Target, DUF3224 domain-containing protein: MTTVTGTFDITRWDEDTYEEAEGGKLGRVVVGKTFHGGVEGTSTANLLTAVSPVPTSAAYVAIERVTATLGDRSGTFVLRHTAIGSAEGGEMDIAVVPDTATGQLTGLRGQLAITRHDDGSHTYSFEYSLT
Starting binder, an 85-residue minibinder: SRYSARMRAAAREVSREIMDAAAARLVARGKGPGTRTYRDFQRRRASGRRFLDNYLDKNIGLFTGENVKELVAKVVRQDVMQRLV

In silico complex, binder last:
Amino acid sequence: MTTVTGTFDITRWDEDTYEEAEGGKLGRVVVGKTFHGGVEGTSTANLLTAVSPVPTSAAYVAIERVTATLGDRSGTFVLRHTAIGSAEGGEMDIAVVPDTATGQLTGLRGQLAITRHDDGSHTYSFEYSLT
Amino acid sequence: SRYSARMRAAAREVSREIMDAAAARLVARGKGPGTRTYRDFQRRRASGRRFLDNYLDKNIGLFTGENVKELVAKVVRQDVMQRLV
């Protein structure tokens, strides 16, 4: 397993609520990212969201395709996200979908961890293998 | 401007109300002052306040008296979601 780190910027955040009812809103968000550091590239993620009437309580699932270079290897791969949060805290799991990597990244497996800082910046840690 | 200053104050008050209500929910669930859950929430709340201030610095022109409540709720949700994406 190899671990790389870096930052990313959010370059797109397009929201669309498709259902509002008692208990909250269901929606879709398209998120664009640019990755820097150990991962260099761009991505688009499609989120399905549930937001509650309590703004601190929400969840999403997502599929994200990344086009990037890791070291001297280039290709694409797909990440699957699950995340849930409330005032009590939250959980997040982001992993490479097996057998979705292309090009020089063929065989990529991995887990992504994200930290959002007080200044709004994002850092990540990507633990991966190529086999 | 004086209008921008008043709007920033209004937005911060809405955020405080949202976060006070969330804190009250924690207390009601036995997660009040003295618990790790409450301390962690207060840290995220402080960070979320800075997120809101940064959003206001870039987007104050979007806020009106009519939309401040809805927009602040949206910003709080975006802060939550961005910690997870």

Every structure and every binding outcome described here was computed; none was measured.

The site on the target was largely a strand surface. Its greasy part included Trp13, Leu47, Val51, Tyr60 and Met92, with Gly85 and Gly90 nearby. Charged residues surrounded it: Glu15, Glu20, Lys25, Lys33, Glu88, Arg116 and Asp118. Two loop stretches, Pro55-Thr56 and Ser86 to Gly89, completed the site.

The binder met this surface with three helices. In the starting model, helix 1 lay near the target's Pro55, Thr56 and Glu88, while helix 2 reached Ala87, Arg116 and Asp118. Helix 3 and the chain end after it covered the strands around Trp13 and Tyr60. The starting design was the first reference, and each mutant was compared with the reference of the moment.

## Gln78 to Ile

The Gln78 to Ile mutant's predicted engagement with the target likely remained steady, so the reference stood. Binder residue 78 sits on helix 3, where Gln78 packed against the target's Trp13. Ile78 packed there too. A nonpolar side chain suits an aromatic neighbor, but the contact was already in place, which may be why little changed.

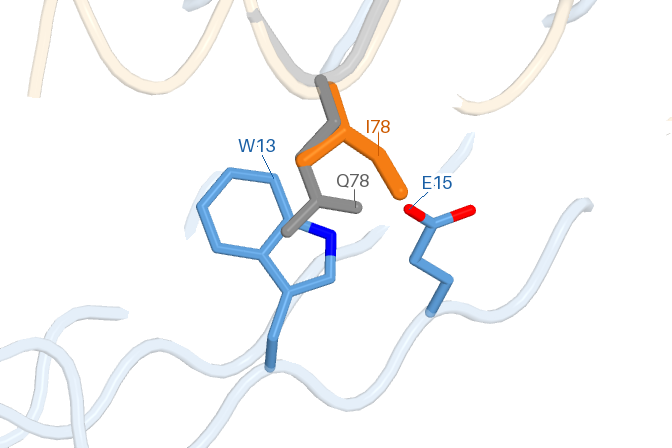
Gln78 to Ile near the target's Trp13 and Glu15, with the old side chain in gray, the new one in orange and the target's residues in blue. Throughout, dashed lines are the polar contacts of just the one model drawn; the text follows the consensus of the predictions, so the two can differ.

## Phe41 to Gln

Introduce Gln at position 41 and what you got was a predicted decline in binding; the reference was kept. Phe41, on helix 2 of the binder, had packed on the target's Ala87. The mutant's modelled placement was too uncertain to say what Gln41 touched. Trading an aromatic side chain for a polar one probably cost nonpolar contact at Ala87.

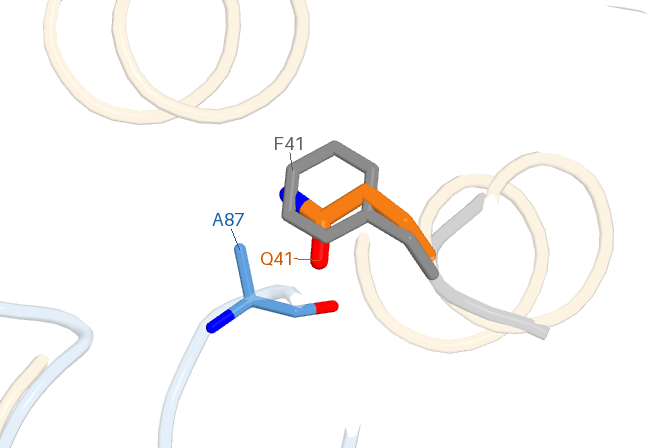
Phe41 to Gln beside the target's Ala87, with the mutant laid onto the earlier design's pose.

## Arg29 to Gln with Arg44 to Gln

I'd call Arg29 to Gln plus Arg44 to Gln neutral for binding the target, as predicted, and the reference did not change. On helix 1, Arg29 had formed a salt bridge with the target's Glu88; Gln29 held no lasting contact. On helix 2, the Arg44 side chain had hydrogen-bonded to the backbone of Ala87, whereas Gln44 packed on Thr56. The whole binder shifted, and helix 1 found new contacts at Pro53, Val54 and Pro55 while losing others. Those exchanges may have offset the lost charge pairing.

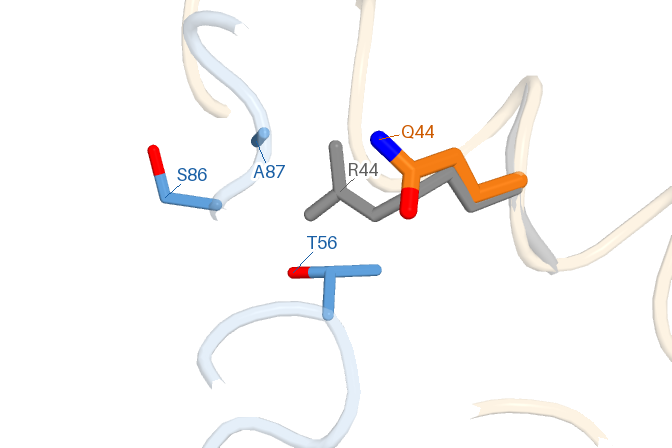
Arg44 to Gln near the target's Thr56, Ser86 and Ala87, with the old binder laid onto the new pose.

## Arg49 to Leu with Leu84 to Phe

Our calculations indicated that Arg49 to Leu together with Leu84 to Phe favored complex formation with the target, and this mutant became the reference. Residue 49, on helix 2, had no steady target contact before or after. Residue 84, near the end of helix 3, kept its backbone hydrogen bond to Tyr60 and its packing on Tyr60, Ala83 and Met92. Phe84 also reached Gly85 and Gly90, and the binder's Met81 gained Thr49. The larger aromatic side chain plausibly helped, though the pair was not separated.

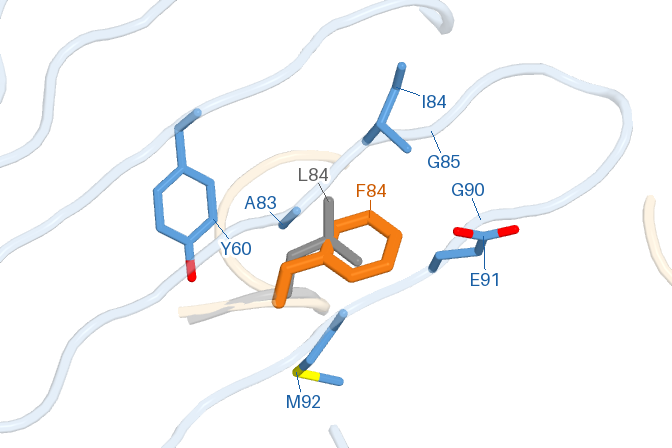
Leu84 to Phe among the target's Tyr60, Ala83, Ile84, Gly85, Gly90, Glu91 and Met92.

## Val80 to Ala with Phe84 to Gln

The predicted engagement of the mutant carrying Val80 to Ala and Phe84 to Gln likely faded, leaving the reference in place. On helix 3, Val80 had only grazed Pro55 and Thr56, and Ala80 held nothing steadily. Gln84 kept the backbone hydrogen bond to Tyr60 and its side chain bonded to the backbone of the target's Ile84, but packing on Tyr60, Gly85 and Gly90 disappeared. The smaller, polar side chain at 84 may have given up too much nonpolar contact; the shared result cannot assign blame.

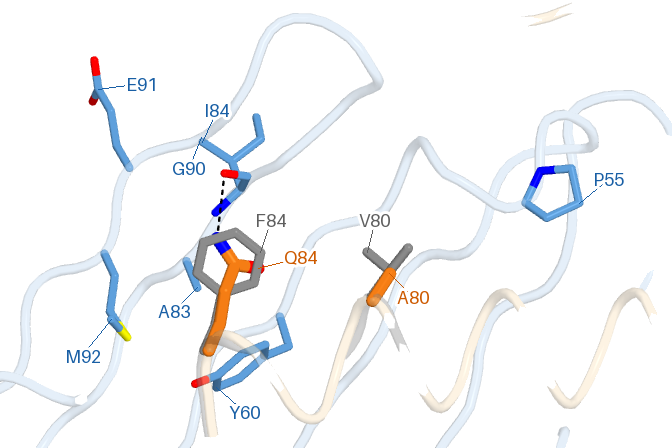
Val80 to Ala and Phe84 to Gln near the target's Pro55, Tyr60, Ala83, Ile84, Gly90, Glu91 and Met92.

## Val85 to Trp

Introduce Trp at position 85 and what you got was a predicted decline in binding, so the reference stayed. Val85, at the chain's end, had packed among the target's Trp13, Leu47 and Tyr60, with a backbone hydrogen bond to Lys33. Trp85 lost all of that and made only marginal contact with Met92. New contacts from helix 2 to Arg116 and Asp118 did not make up for it. Trp was probably too large for the space Val had occupied.

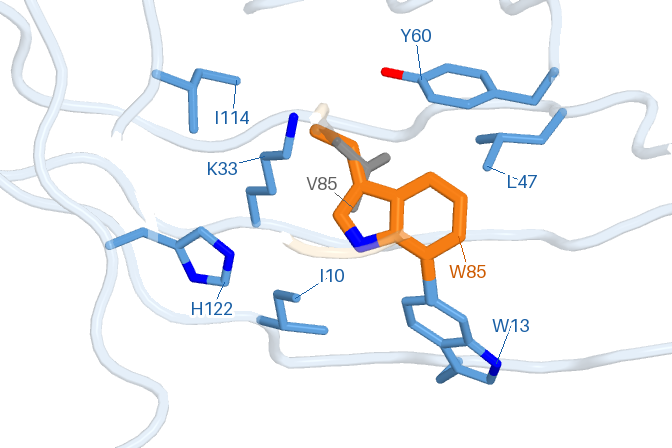
Val85 to Trp near the target's Ile10, Trp13, Lys33, Leu47, Tyr60, Ile114 and His122.

## Leu26 to Gly with Arg83 to Thr

I'd call Leu26 to Gly plus Arg83 to Thr a loser for binding the target, by a wide predicted margin; the reference was unchanged. Leu26, on helix 1, had packed on Ala87 and Glu88, and Gly26 made no steady contact. On helix 3, Arg83 had sat close to the like-charged Arg116; Thr83 hydrogen-bonded to it instead. The binder's Arg29 also lost its salt bridge with Glu88. The missing nonpolar side chain at 26 is a reasonable suspect, but the two replacements were never tested apart.

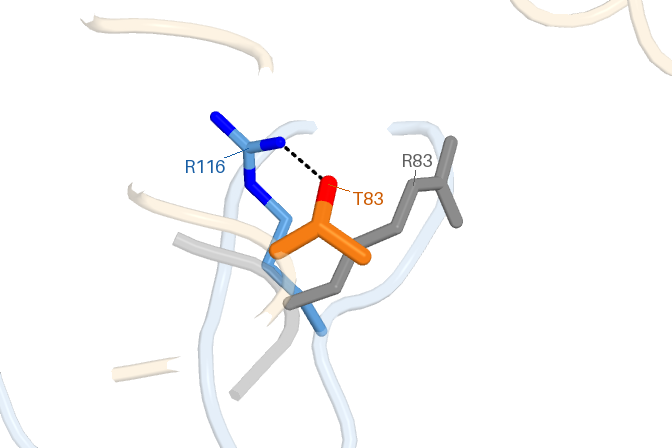
Arg83 to Thr beside the target's Arg116.

## Phe84 to Tyr

Our calculations indicated that Phe84 to Tyr was neutral toward complex formation with the target, and the reference held. Tyr84 preserved the backbone hydrogen bond to Tyr60 and the packing on Tyr60, Ala83 and Met92, while contact with Gly85 and Gly90 fell away. Tyr is aromatic and close to Phe in size, which probably explains the similar result.

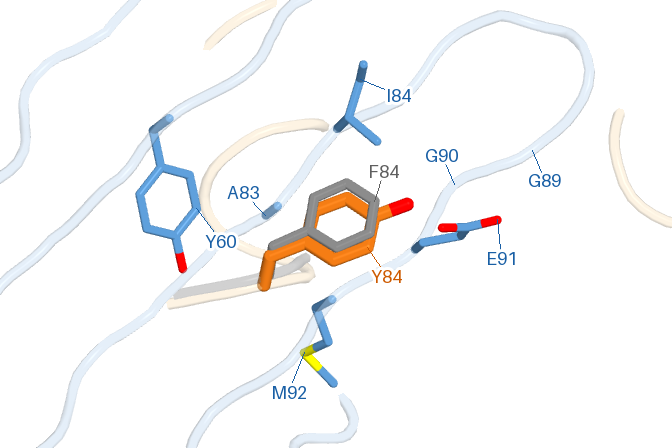
Phe84 to Tyr near the target's Tyr60, Ala83, Ile84, Gly89, Gly90, Glu91 and Met92.

## Asp79 to Leu

The Asp79 to Leu mutant's predicted engagement with the target likely faded, and the reference was retained. Asp79, on helix 3, had formed a salt bridge with the target's Arg116. Leu79 made only slight contact with that residue, and the neighboring Gln78 lost its packing on Trp13. An uncharged side chain cannot pair with the positive charge of Arg116, the likeliest reason for the loss.

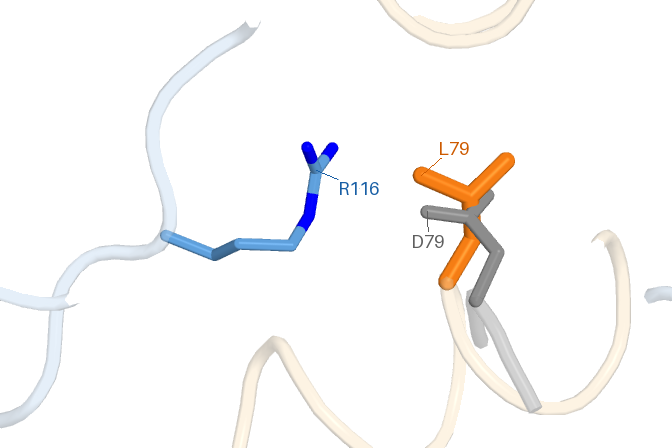
Asp79 to Leu beside the target's Arg116.

## Met81 to Ile

Introduce Ile at position 81 and what you got was a large predicted improvement in binding; this mutant became the reference. Met81, on helix 3, had packed on the target's Trp13, Thr49 and Tyr60, and Ile81 touched the same three. Elsewhere on that helix, Ala73 gained packing on Pro55 and Val76 on Thr56. Ile may simply fit this nonpolar patch better, but the contacts do not account for so large an effect.

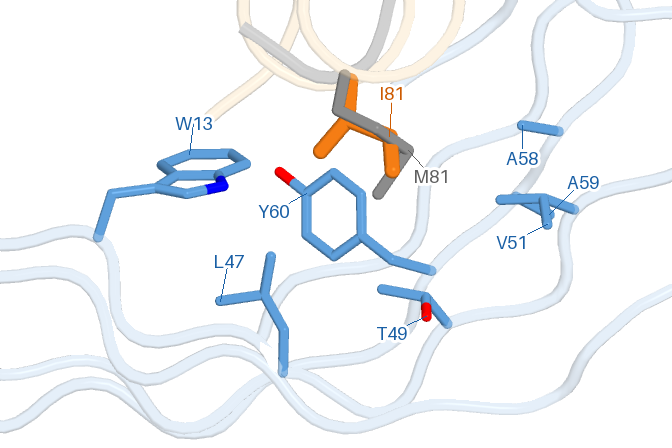
Met81 to Ile among the target's Trp13, Leu47, Thr49, Val51, Ala58, Ala59 and Tyr60.

## Leu26 to Phe with Asp79 to Met

I'd call Leu26 to Phe plus Asp79 to Met a loser for binding the target, again by a wide predicted margin, and the reference stood. Leu26 had packed on Ala87 and Glu88, while Asp79 had paired with Arg116. The model gave no trustworthy placement for the mutant, so its new contacts cannot be read. Met carries no charge to match Arg116, which probably hurt, but the share owed to Phe26 is unknown.

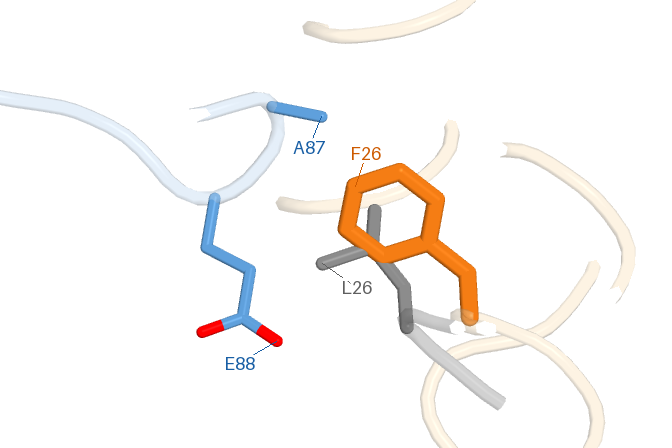
Leu26 to Phe near the target's Ala87 and Glu88.

## Gln82 to Met with Arg83 to Val

Our calculations indicated that Gln82 to Met with Arg83 to Val disfavored complex formation with the target, so the reference remained. Met82 kept the packing on Ile10 and Trp13 and the backbone hydrogen bond to His122. At 83, both Arg and Val only skimmed the target. The losses lay elsewhere on the binder: Ala73 left Pro55, Val76 left Thr56, and Val85 lost a backbone hydrogen bond to Tyr60. Why these followed is not clear from the contacts.

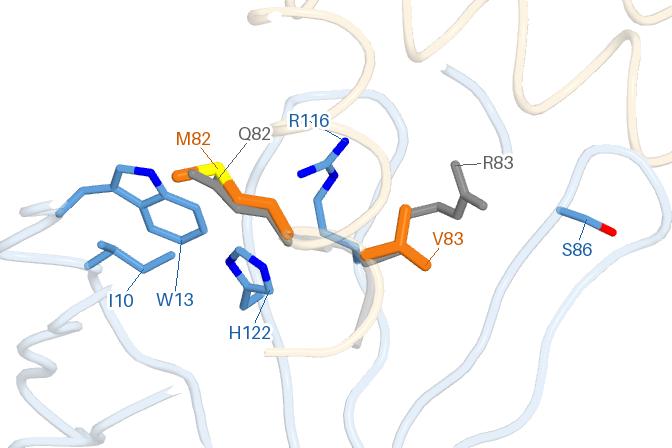
Gln82 to Met and Arg83 to Val near the target's Ile10, Trp13, Ser86, Arg116 and His122.

## Ala73 to Arg with Val80 to Thr

The predicted engagement of the mutant with Ala73 to Arg and Val80 to Thr likely faded, and the reference was kept. Both residues are on helix 3. Arg73 still packed on Pro55, and its side chain hydrogen-bonded to the backbone of Pro53. Thr80 still packed on Thr56, and its side chain bonded to the backbone of Pro55. Yet Val76 lost Thr56, and Val85 lost its backbone bond to Tyr60. The added polar contacts apparently did not repay those losses.

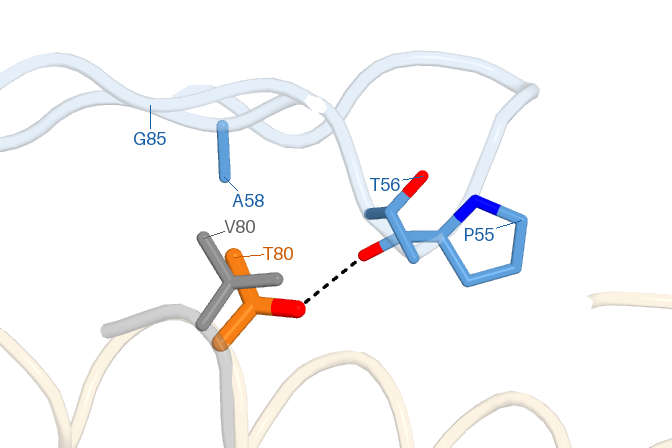
Val80 to Thr near the target's Pro55, Thr56, Ala58 and Gly85.

## Arg77 to Ser with Gln78 to Ile

Introduce Ser at 77 and Ile at 78 together and what you got was a predicted improvement in binding, making this mutant the reference. Arg77 had packed on Val51 and Pro55 but lay close to the like-charged Lys25; Ser77 kept only Val51. Gln78 had touched Trp13 and hydrogen-bonded to Glu15, and Ile78 kept the Trp13 packing. Val80 gained Gly85, and Ile81 gained Ala58. Relief of the repulsion near Lys25 may have contributed, but the pair does not show which replacement mattered.

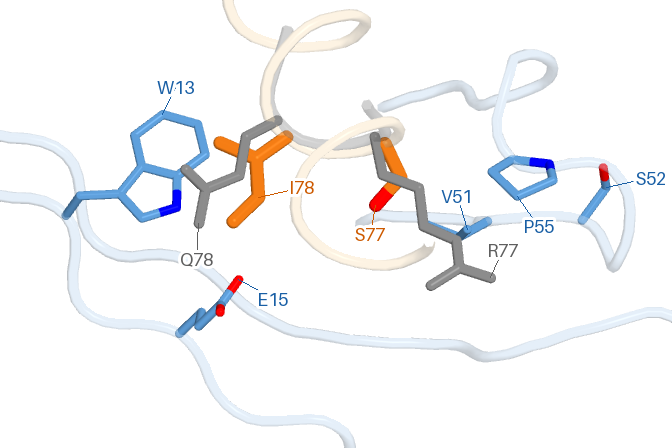
Arg77 to Ser and Gln78 to Ile near the target's Trp13, Glu15, Val51, Ser52 and Pro55.

## Ser77 to Met

I'd call Ser77 to Met a loser for binding the target, as predicted, and the reference did not move. Ser77 had packed on Val51, and so did Met77. The longer side chain may have been harder to accommodate, but the listed contacts do not explain the decline.

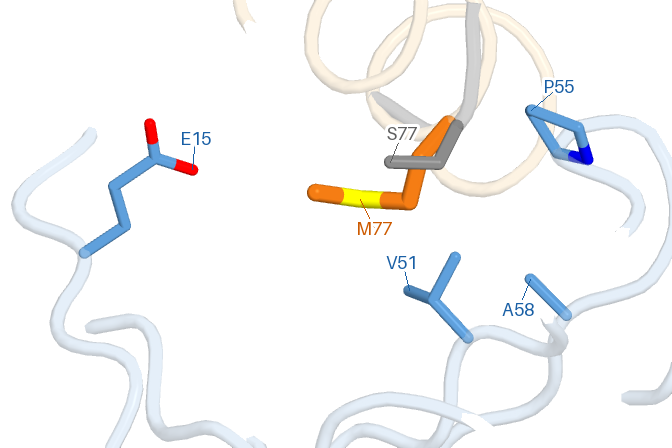
Ser77 to Met near the target's Glu15, Val51, Pro55 and Ala58.

## Glu70 to Ala

Our calculations indicated that Glu70 to Ala was neutral toward complex formation with the target; the reference stayed. Glu70, at the start of helix 3, had formed a salt bridge with Lys25 while lying close to the like-charged Glu20. Ala70 had no steady contact. Attraction and repulsion may have roughly cancelled, so removing both cost little.

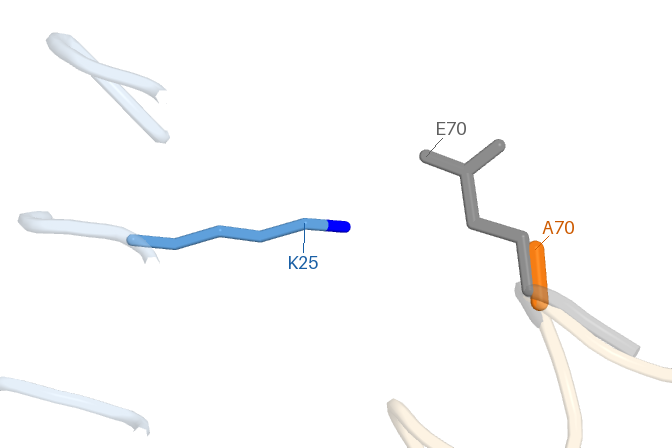
Glu70 to Ala near the target's Lys25.

## Arg50 to Glu

The Arg50 to Glu mutant's predicted engagement with the target likely remained steady, and the reference was unchanged. The Arg50 side chain, on helix 2, had hydrogen-bonded to the backbone of Asp118; Glu50 barely met that residue. Glu and Asp share a negative charge, but the contact was probably too slight for this to matter.

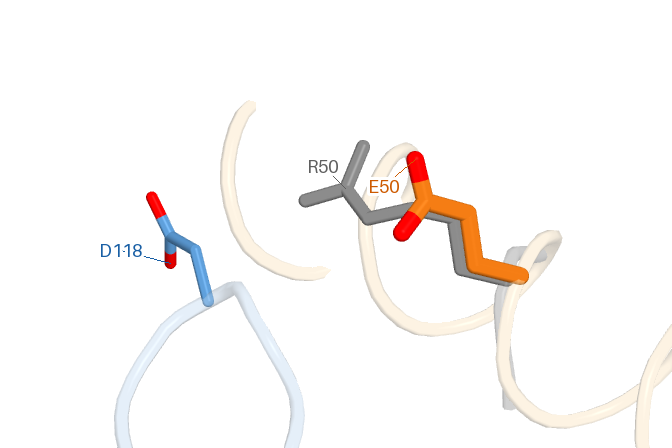
Arg50 to Glu near the target's Asp118.

## Phe51 to Ile

Introduce Ile at position 51 and what you got was no predicted shift in binding, so the reference held. Phe51, on helix 2, had only brushed Arg116, and Ile51 did the same. With so little contact at stake, the loss of the aromatic ring probably made little difference.

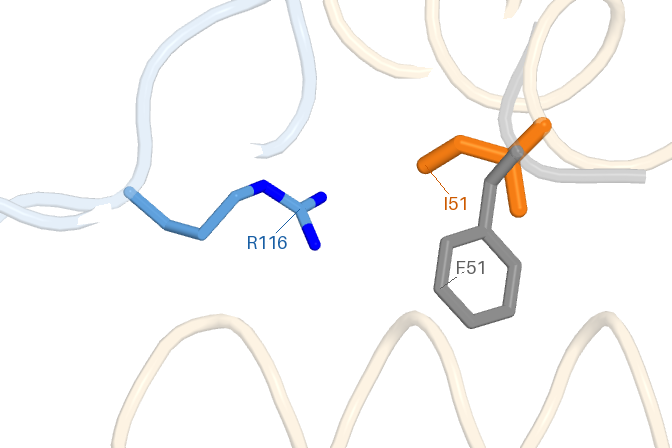
Phe51 to Ile near the target's Arg116.

## Phe84 to Arg

I'd call Phe84 to Arg neutral for binding the target, as predicted, and the reference was retained. Arg84 kept the backbone hydrogen bond to Tyr60 and packing on Ala83, Gly90 and Met92, but gave up packing on Tyr60, Ile84, Gly85 and Glu91. Elsewhere, the binder's Arg50 packed on Asp118. Arg is long enough to preserve part of the contact, which may have limited the cost.

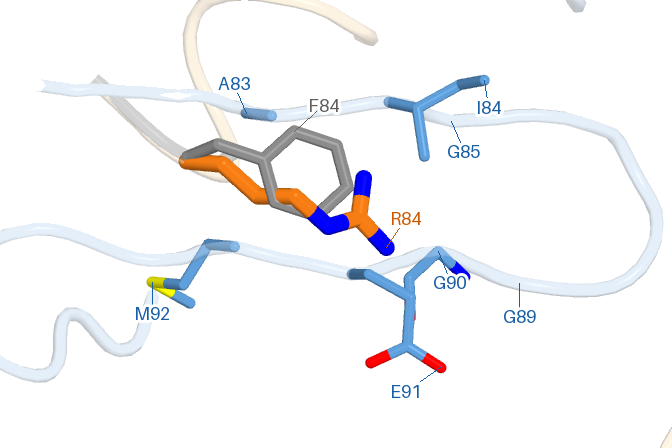
Phe84 to Arg near the target's Ala83, Ile84, Gly85, Gly89, Gly90, Glu91 and Met92.

## The final design

The overall best was the mutant that introduced Ser77 and Ile78. It also carried Leu49, Ile81 and Phe84, and its predicted gain over the starting design was large.

Final binder: SRYSARMRAAAREVSREIMDAAAARLVARGKGPGTRTYRDFQRRRASGLRFLDNYLDKNIGLFTGENVKELVAKVVSIDVIQRFV

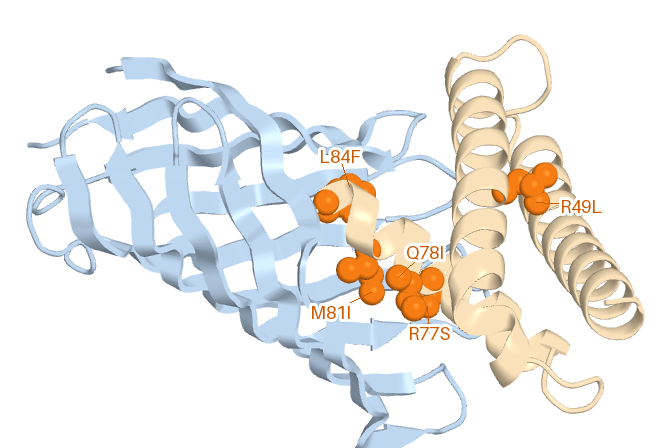
The whole final complex, with the target in pale blue, the binder in pale orange and the side chains that differ from the start as orange spheres.

## What this target wants from a binder

The predictions favor a third helix that lays compact nonpolar side chains over the target's strands. Position 81 gave the clearest lesson: Ile was much preferred to Met against Trp13, Thr49 and Tyr60. At the chain's end, Val85 suited the space between Trp13, Leu47 and Tyr60, and Trp did not.

Position 84 needs reach more than a particular chemistry. Phe, Tyr and Arg were predicted to perform alike, while Gln did worse alongside Ala80. Phe's advantage over Leu came with a second replacement, so it remains likely rather than proven.

Asp79 should keep its negative charge opposite Arg116: Leu alone weakened predicted binding, and Met did so in a pair. Phe41 should stay nonpolar rather than become Gln at Ala87. Leu26 is best left alone, since both mutants that changed it fared much worse, though each carried another replacement.

At 77, Ser was preferred to Met, and avoiding a positive charge near Lys25 seems sensible but was not isolated. Ile78 was neutral by itself in the starting design. Positions 50, 51 and 70 tolerated the single replacements tried, leaving room for change. Extra polar contacts are no safe substitute for the nonpolar fit: Arg73 with Thr80 gained hydrogen bonds and was still predicted to bind less well.